# Fitting a minibinder to a HIT domain-containing protein

Let's begin with the surface our binder covers. The target, a HIT domain-containing protein, offers the side of a helix near its C-terminus and a neighbouring strand. Alanines and leucines make up much of this patch, with charged and polar groups among them.

Here is the target: MSGASTSVKPGDGTEGGFSLDSRLAQDTAPVAALPLSTLLLMKDARFPWLILVPRRAGAVEILDLAPADRARLWAEISQCAEVLRAVTAPLKLNIGALGNIVRQLHIHIVARTEGDAAWPGPVWGSGAAVHYEDAALARLLAKLNAHFL

And here is our 94-residue starting binder: SSESLERLLFLLMELQQILREALRRDPAAAARLYLRRQRELFSFLFGSSSSSSSSSGSGFGFRSFESFSPSEQEEVREKLRELFEEFIKELEDQ

Predicted complex (target, then binder):
């Protein structure tokens, strides 16, 4: 980890004290840990939906990250987005940081298709999650896992 | 640490064989097995939650993935890639 970076803001460039929000952990399956962020798959079969969580204690917004970490976050978002697109072949992606209840900084990367459960609106707040069947979840996780080796 | 690597590769080979056998008998059971083992593999590969409970947990005989050399890590990645690719192919052939 780049423990040498410093910042005048919360999230001082270290992983010290970081713990994944319990609601995020409960609602997701782990996919990979990248140099800055933990990558999770939302357990909602309606959409292929990744969540990227920078491992910086106290970070609520992107601006809470040190400048070097912001640049790294962008690179990791791009990497994860490329993987999700390759695995799921969507019409397009939606990318955002919109969580209010879960204050911990997390970036959504969602594969969208015409006619999906929320089309053409955003997925957040769009209804009840649909549980994956075990085989479908296993297939998607295995494909994602293979890309991050 | 070549002993730790050899034990890990052996365990991954055993997991691959167990998954292969499960897929032949009951693909749904194989998927459930994969989902359980996937969480353990994540803890091993990425270390954070597993290493904070290192005095317990399923990885008693293993150091974290990060403690392996780059070449050792690549051997593990190759075995995992093979395991994932085979599992995906067989599960899709249902």
């Amino acid at each position: 980890m780049s423990g040498a970076s410093t910042s005048v803001k919360p999230g001082d460039g270290t992983e010290g004290g970081f713990s994944l929000d319990s609601r995020l952990a409960q609602d997701t399956a782990p996919v990979a840990a990248l140099p800055l962020s933990t990558l999770l798959l939302m357990k909602d079969a309606r959409f292929p939906w990744l969540i990227l969580v920078p491992r910086r204690a106290g970070a609520v917004e992107i601006l809470d990250l040190a400048p070097a970490d912001r640049a790294r976050l962008w690179a990791e978002i791009s990497q994860c987005a490329e993987v999700l697109r390759a695995v799921t072949a969507p019409l397009k992606l939606n990318i955002g940081a919109l969580g209010n209840i879960v204050r911990q900084l997390h970036i959504h990367i969602v594969a969208r298709t015409e006619g999906d459960a929320a089309w053409p609106g955003p997925v957040w707040g769009s209804g009840a999650a649909v549980h994956y069947e075990d085989a479908a979840l296993a297939r998607l996780l295995a494909k994602l896992n293979a890309h991050f080796l | 640490s070549s002993e730790s690597l050899e034990r890990l590769l052996f365990l991954l080979m055993e997991l691959q064989q167990i998954l292969r056998e499960a897929l032949r008998r009951d693909p749904a059971a194989a998927a459930r097995l994969y989902l359980r083992r996937q969480r353990e593999l994540f803890s091993f590969l990425f270390g954070s939650s597993s290493s904070s409970s290192s005095s317990s947990g399923s990885g008693f005989g293993f150091r974290s993935f990060e403690s392996f050399s780059p070449s050792e890590q690549e051997e593990v990645r190759e075995k995992l890639r093979e395991l994932f690719e085979e599992f995906i192919k067989e599960l899709e052939d249902q």

The binder's second helix, including positions 31 to 46, runs across the target's helix to its strand, P30 to A33. The binder's third helix, including positions 77 to 92, follows the target's helix from L149, just past its end, back to A135.

Every structure and binding effect we discuss is computed, not measured in a laboratory. Each step modifies the running best and is compared with it.

## 1. L35M and L80H

The thing to know about L35M with L80H is that the pair is predicted to weaken the interaction greatly. Originally, the binder's L35 rests against the target's D134, L137 and A138, and its L80 against the target's L149. The variant has no reliable pose. A flexible methionine or a polar histidine might fit these spots poorly, but we cannot say which matters.

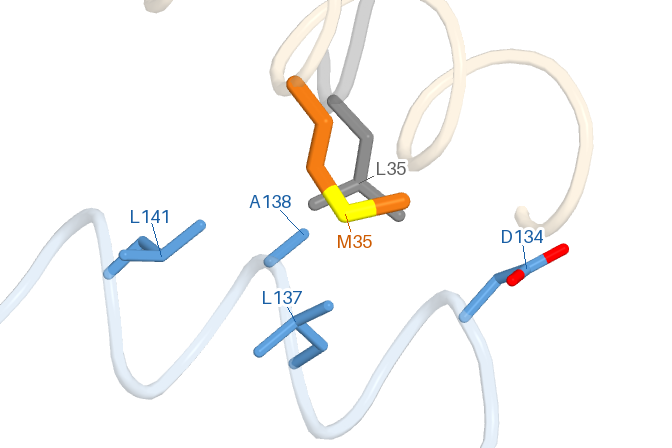
L35M beside the target's D134, L137, A138 and L141, with the old side chain gray, the new one orange and target residues blue. Only one of the repeated predictions is pictured each time, with dashes for its possible hydrogen bonds; only those that persist from model to model count as bonds in the text.

## 2. Q38M and R77V

Once Q38M and R77V are in the sequence, predicted affinity is far lower. The binder's Q38 hydrogen-bonds to the target's P30 backbone and N145, linking strand and helix, while its R77 lies against the target's L149. Methionine cannot replace those bonds, and valine has less reach. Either could explain why no dependable pose emerges.

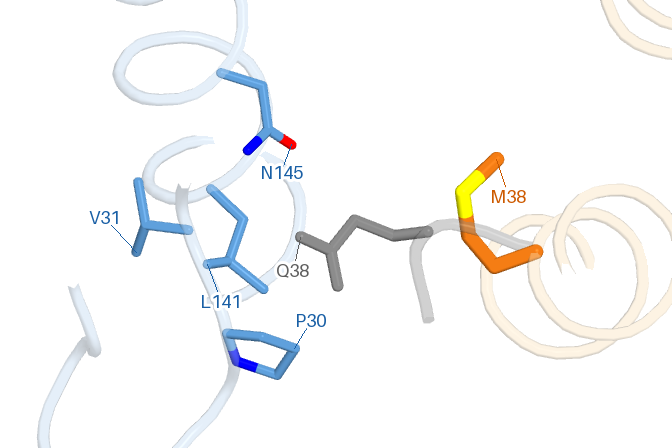
Q38M, overlaid on the earlier pose, near the target's P30, V31, L141 and N145.

## 3. Y34N and E92L

The predicted affinity of the Y34N and E92L variant comes out far behind the running best. The binder's Y34 covers the target's A138 and A142 and hydrogen-bonds to N145, and its E92 forms a salt bridge with the target's K143. We remove both a ring and a charge, and the placement becomes too uncertain to separate their effects.

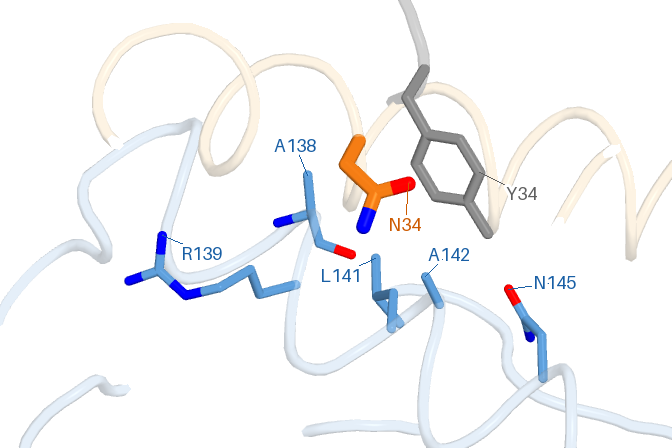
Y34N, overlaid on the earlier pose, near the target's A138, A142 and N145.

## 4. L35Y and F42I

What to know about L35Y with F42I is that the modelled interaction is much weaker. Tyrosine keeps the target's L137 but trades D134 and A138 for A29 and L141. Where the binder's F42 covered the target's P30, V31 and A32, isoleucine only grazes the last two. Perhaps one side chain is too large and the other too short.

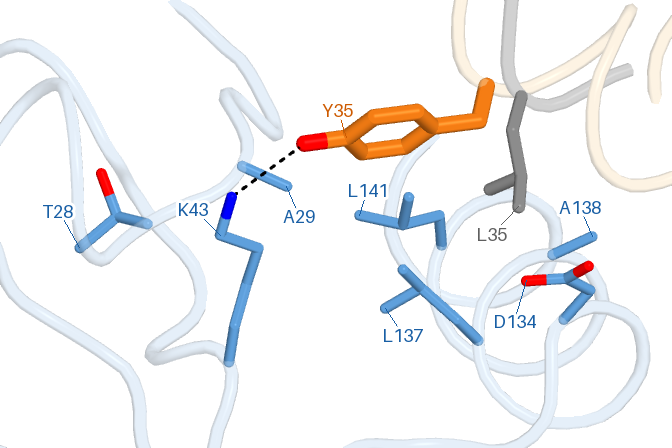
L35Y among the target's A29, D134, L137, A138 and L141.

## 5. F84M

With F84M in place, predicted affinity is higher, and this becomes the running best. Phenylalanine touched the target's N145, A146 and L149, and methionine keeps N145 and L149. Nearby, the binder's R81 gains a hydrogen bond to the target's L149 backbone, while its L80 loses touch with that residue. A flexible side chain may let the two helices settle together more comfortably.

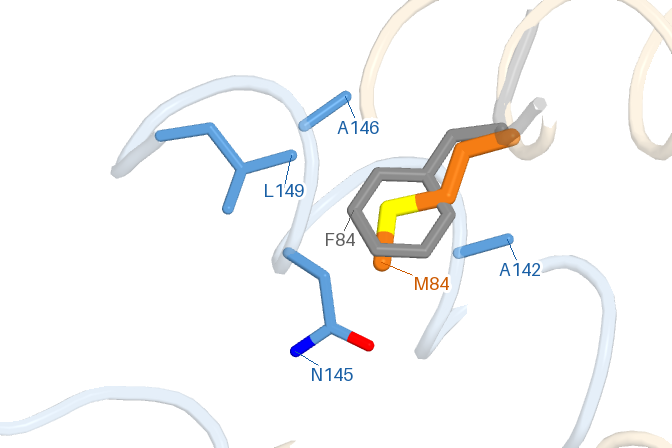
F84M beside the target's A142, N145, A146 and L149.

## 6. L35K and M84R

Set against the new running best, the L35K and M84R variant falls far behind in predicted affinity. Both substitutions put positive charge where nonpolar side chains met the target, at L137 and L149 respectively. No credible pose results, possibly because burying charge is costly.

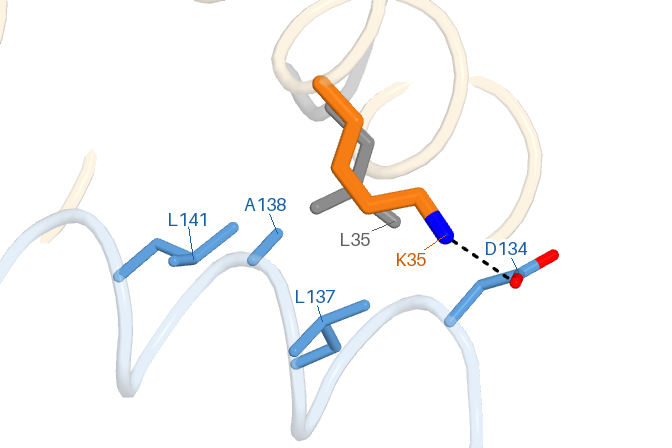
L35K beside the target's D134, L137, A138 and L141.

## 7. L45R

The point about L45R is that it sharply weakens the predicted interaction. This second-helix leucine only brushed the target's L149. Arginine reaches the target's A33 and forms a salt bridge with E15, but also approaches the positive R55. Meanwhile, the binder's F42 leaves the target's P30 and V31 for N145, and other contacts shift too. Repulsion and rearrangement seem to outweigh the new bridge.

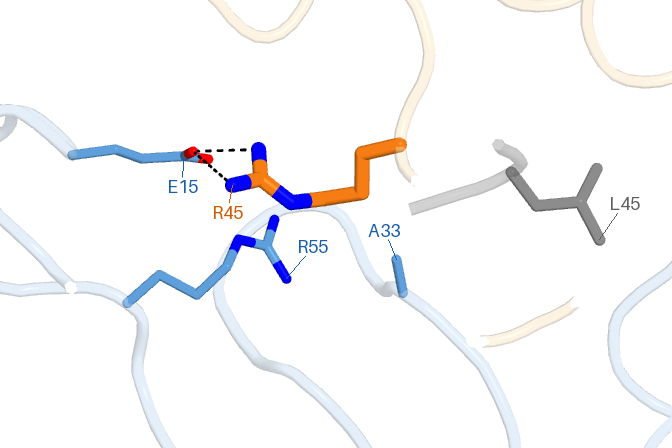
L45R near the target's E15, A33 and R55, with the old binder overlaid on the new pose.

## 8. A31Y and L91F

Once A31Y and L91F go in, expected affinity is much lower. Tyrosine adds the target's A138 to alanine's partners, D134 and A135. Phenylalanine adds the target's A135 and A138 to leucine's R139. Yet the binder's F87 loses the target's A138, and salt bridges from binder R32 to target D134 and binder E92 to target K143 disappear. The rings probably crowd this end of the interface.

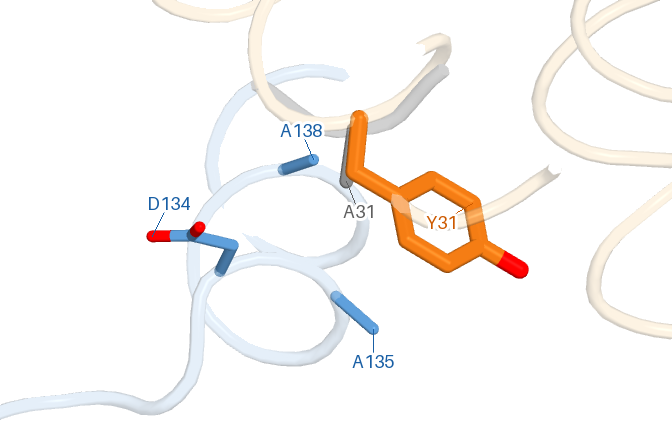
A31Y against the target's D134, A135 and A138.

## 9. A31K and R77H

In computed affinity, the A31K and R77H variant trails the running best by a wide margin. Lysine might seem a natural partner for the target's D134, but it needs much more room than the alanine sitting there. Histidine, meanwhile, shortens the side chain resting on the target's L149. Without a trustworthy pose, the cause stays open.

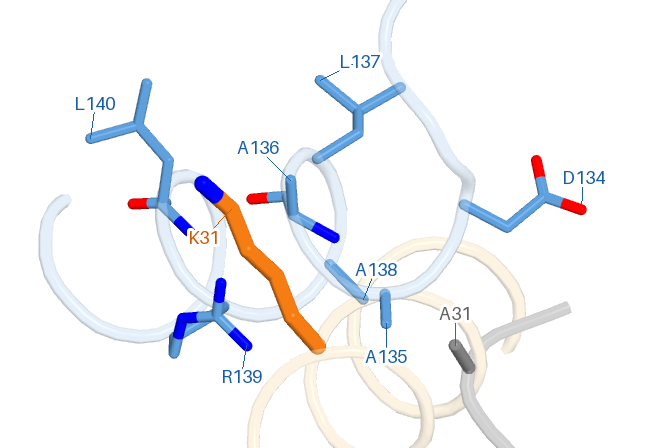
A31K, overlaid on the earlier pose, near the target's D134, A135 and A138.

## 10. Q38R

The thing to know about Q38R is that it weakens the predicted interaction. Like glutamine, arginine hydrogen-bonds to the target's P30 backbone and N145, and it adds contact with L141. But the binder's Y34 loses its bond to the target's N145, and binder F42 and R77 lose target A32 and L149, respectively. The longer side chain appears to unsettle its neighbours.

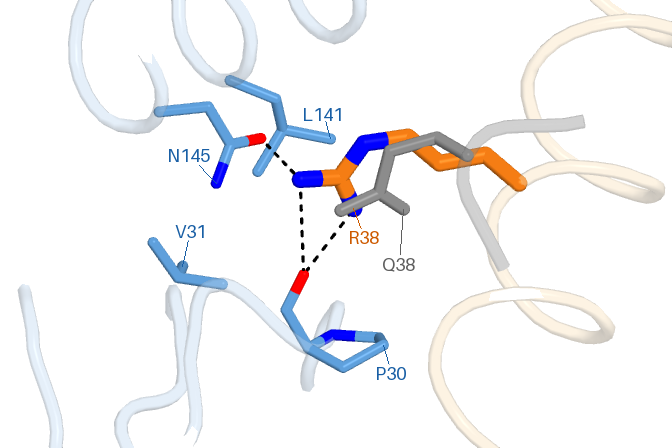
Q38R among the target's P30, V31, L141 and N145.

## 11. E74R and I88V

With E74R and I88V in the sequence, modelled affinity rises, and we carry both forward. Position 74, on the third helix, makes no lasting target contact before or after. Valine keeps isoleucine's partners, the target's A142 and K143, and the binder's M84 now reaches the target's A146. A smaller side chain may permit a closer approach, though the charge reversal could also contribute.

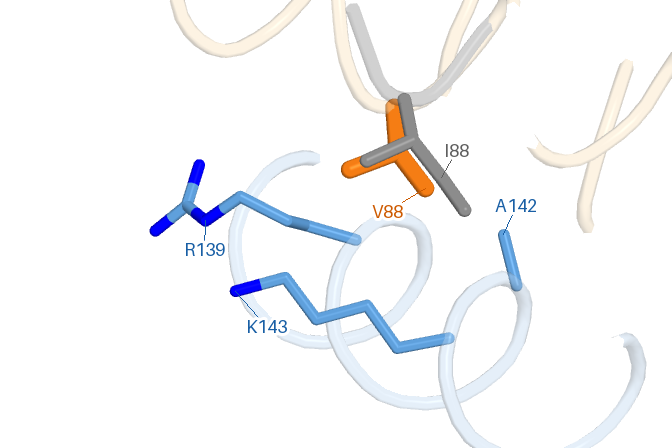
I88V beside the target's R139, A142 and K143.

## 12. F46I

The predicted affinity of the F46I variant comes out behind the running best. Phenylalanine spans the target's A32 and A33, whereas isoleucine reaches only A33. The binder's R32 also loses its salt bridge to the target's D134, and its M84 slips off the target's A146. This flat stretch of strand seems to suit a broad ring.

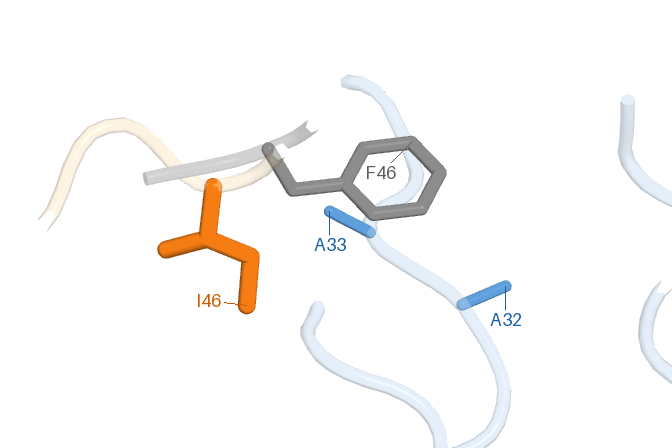
F46I beside the target's A32 and A33.

## 13. A31S

What to know about A31S is that it leaves the predicted interaction about the same, so we keep alanine. Serine touches the same target residues, D134 and A135, although the binder's M84 loses the target's A146. Alongside the tyrosine and lysine variants, this suggests that staying small matters here.

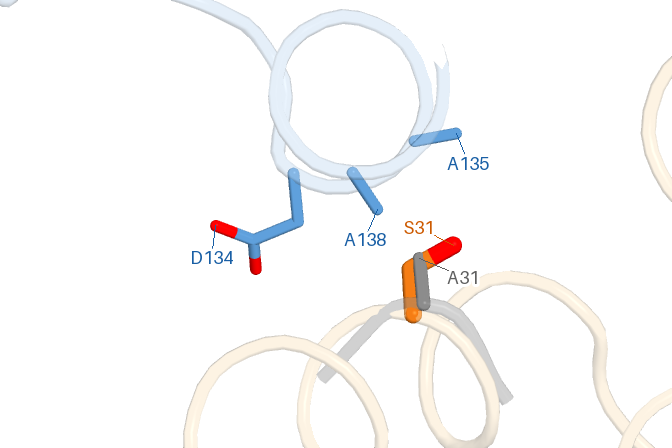
A31S beside the target's D134, A135 and A138.

## 14. F46Y and E92D

Once F46Y and E92D are in, predicted affinity is higher, giving us a new running best. Tyrosine preserves the ring over the target's A32 and A33. Aspartate still touches the target's R139, and its salt bridge now goes there instead of to K143. Both substitutions retain the original chemistry, and we cannot assign the gain to either alone.

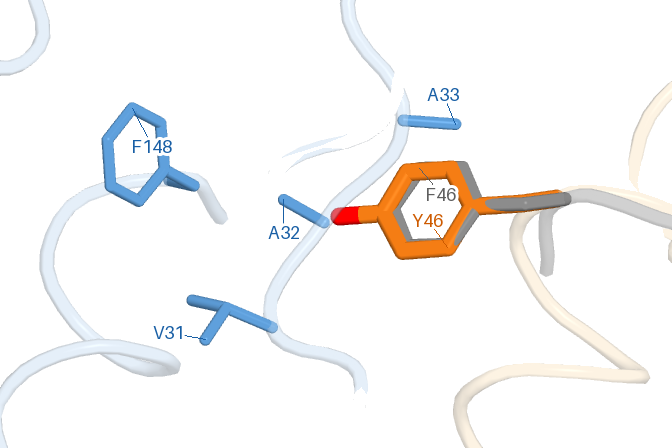
F46Y near the target's V31, A32, A33 and F148.

## 15. L12I

The L12I variant comes out roughly even with the running best in predicted affinity, and leucine stays. This position lies on the binder's first helix, where neither side chain has a persistent target contact, so little change is unsurprising.

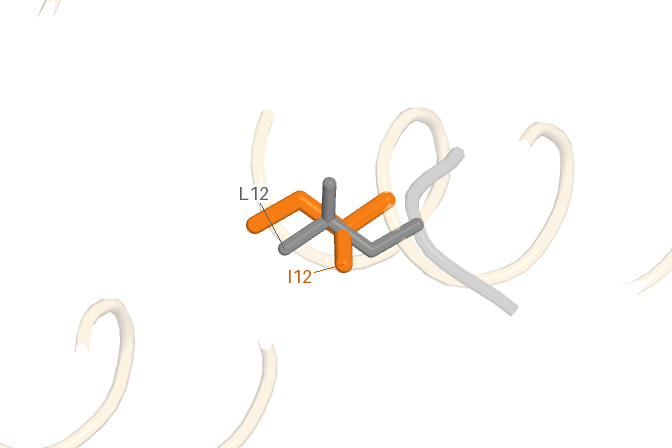
L12I, with no target residue close enough to draw.

## 16. S49L and L91F

The point about S49L with L91F is that the pair greatly weakens the modelled interaction. The binder's S49 is a loop residue without regular target contact, while its L91 rests on the target's R139. The variant finds no convincing placement. Both variants containing F91 fare badly, which casts suspicion on the ring, but each carries another substitution.

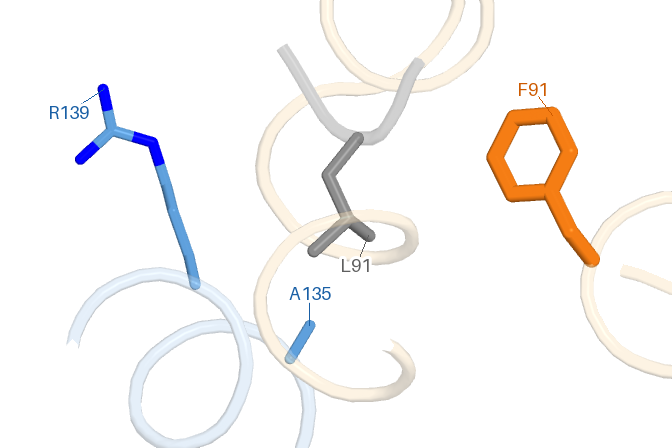
L91F, overlaid on the earlier pose, near the target's A135 and R139.

## 17. Q38N and R77K

With Q38N and R77K in place, expected affinity is essentially unchanged, and the running best stands. Asparagine keeps glutamine's hydrogen bonds to the target's P30 backbone and N145. Lysine, like arginine, lies against the target's L149. Preserving the amide and the long positive side chain appears sufficient.

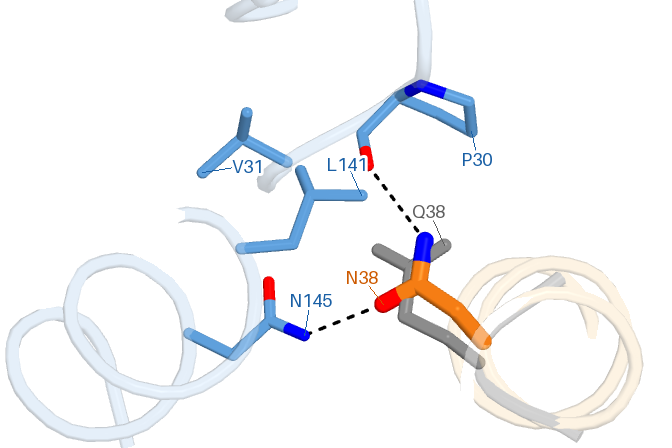
Q38N among the target's P30, V31, L141 and N145.

## What this target wants from a binder

The best design comes from step 14 and carries F46Y, E74R, F84M, I88V and E92D. Its modelled interface is confident, and its predicted binding is far better than the start's.

Here is its sequence: SSESLERLLFLLMELQQILREALRRDPAAAARLYLRRQRELFSFLYGSSSSSSSSSGSGFGFRSFESFSPSEQREVREKLRELMEEFVKELDDQ

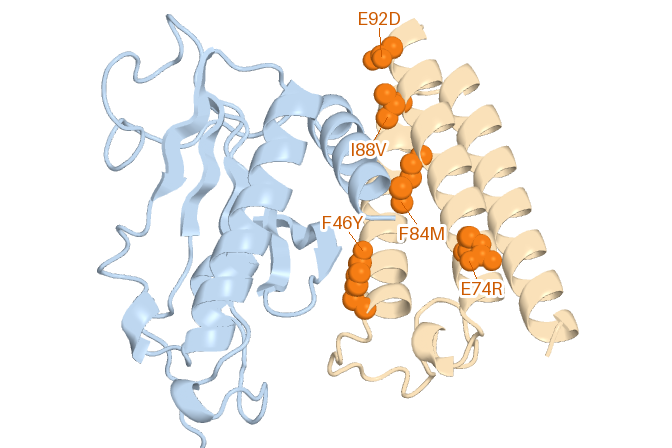
The final complex, with the target pale blue, the binder pale orange and side chains that differ from the start as orange spheres.

On the binder's second helix, the predictions favor a small residue at 31, leucine at 35, and an amide at 38 linking the target's P30 and N145. They favor rings at 34, over the target's helix, and at 42 and 46, over its strand. The binder's R32 supplies a salt bridge to the target's D134.

On the third helix, they favor methionine at 84, with L80, R81 and a long positive side chain at 77 gathered around the target's L149. Farther along, the binder's F87, V88 and L91 cover the target's A138, A142 and R139, and an acid at 92 meets the target's positive charges. Many of these preferences rest on paired substitutions or on contacts alone, so hold them loosely.

The predictions argue against arginine at binder positions 38 and 45 and against isoleucine at 46. More tentatively, they discourage bulk at 31 and 91, and charge at 35 and 84. On this surface, they favor preserving the fit of neighbouring residues over adding a contact that disturbs them.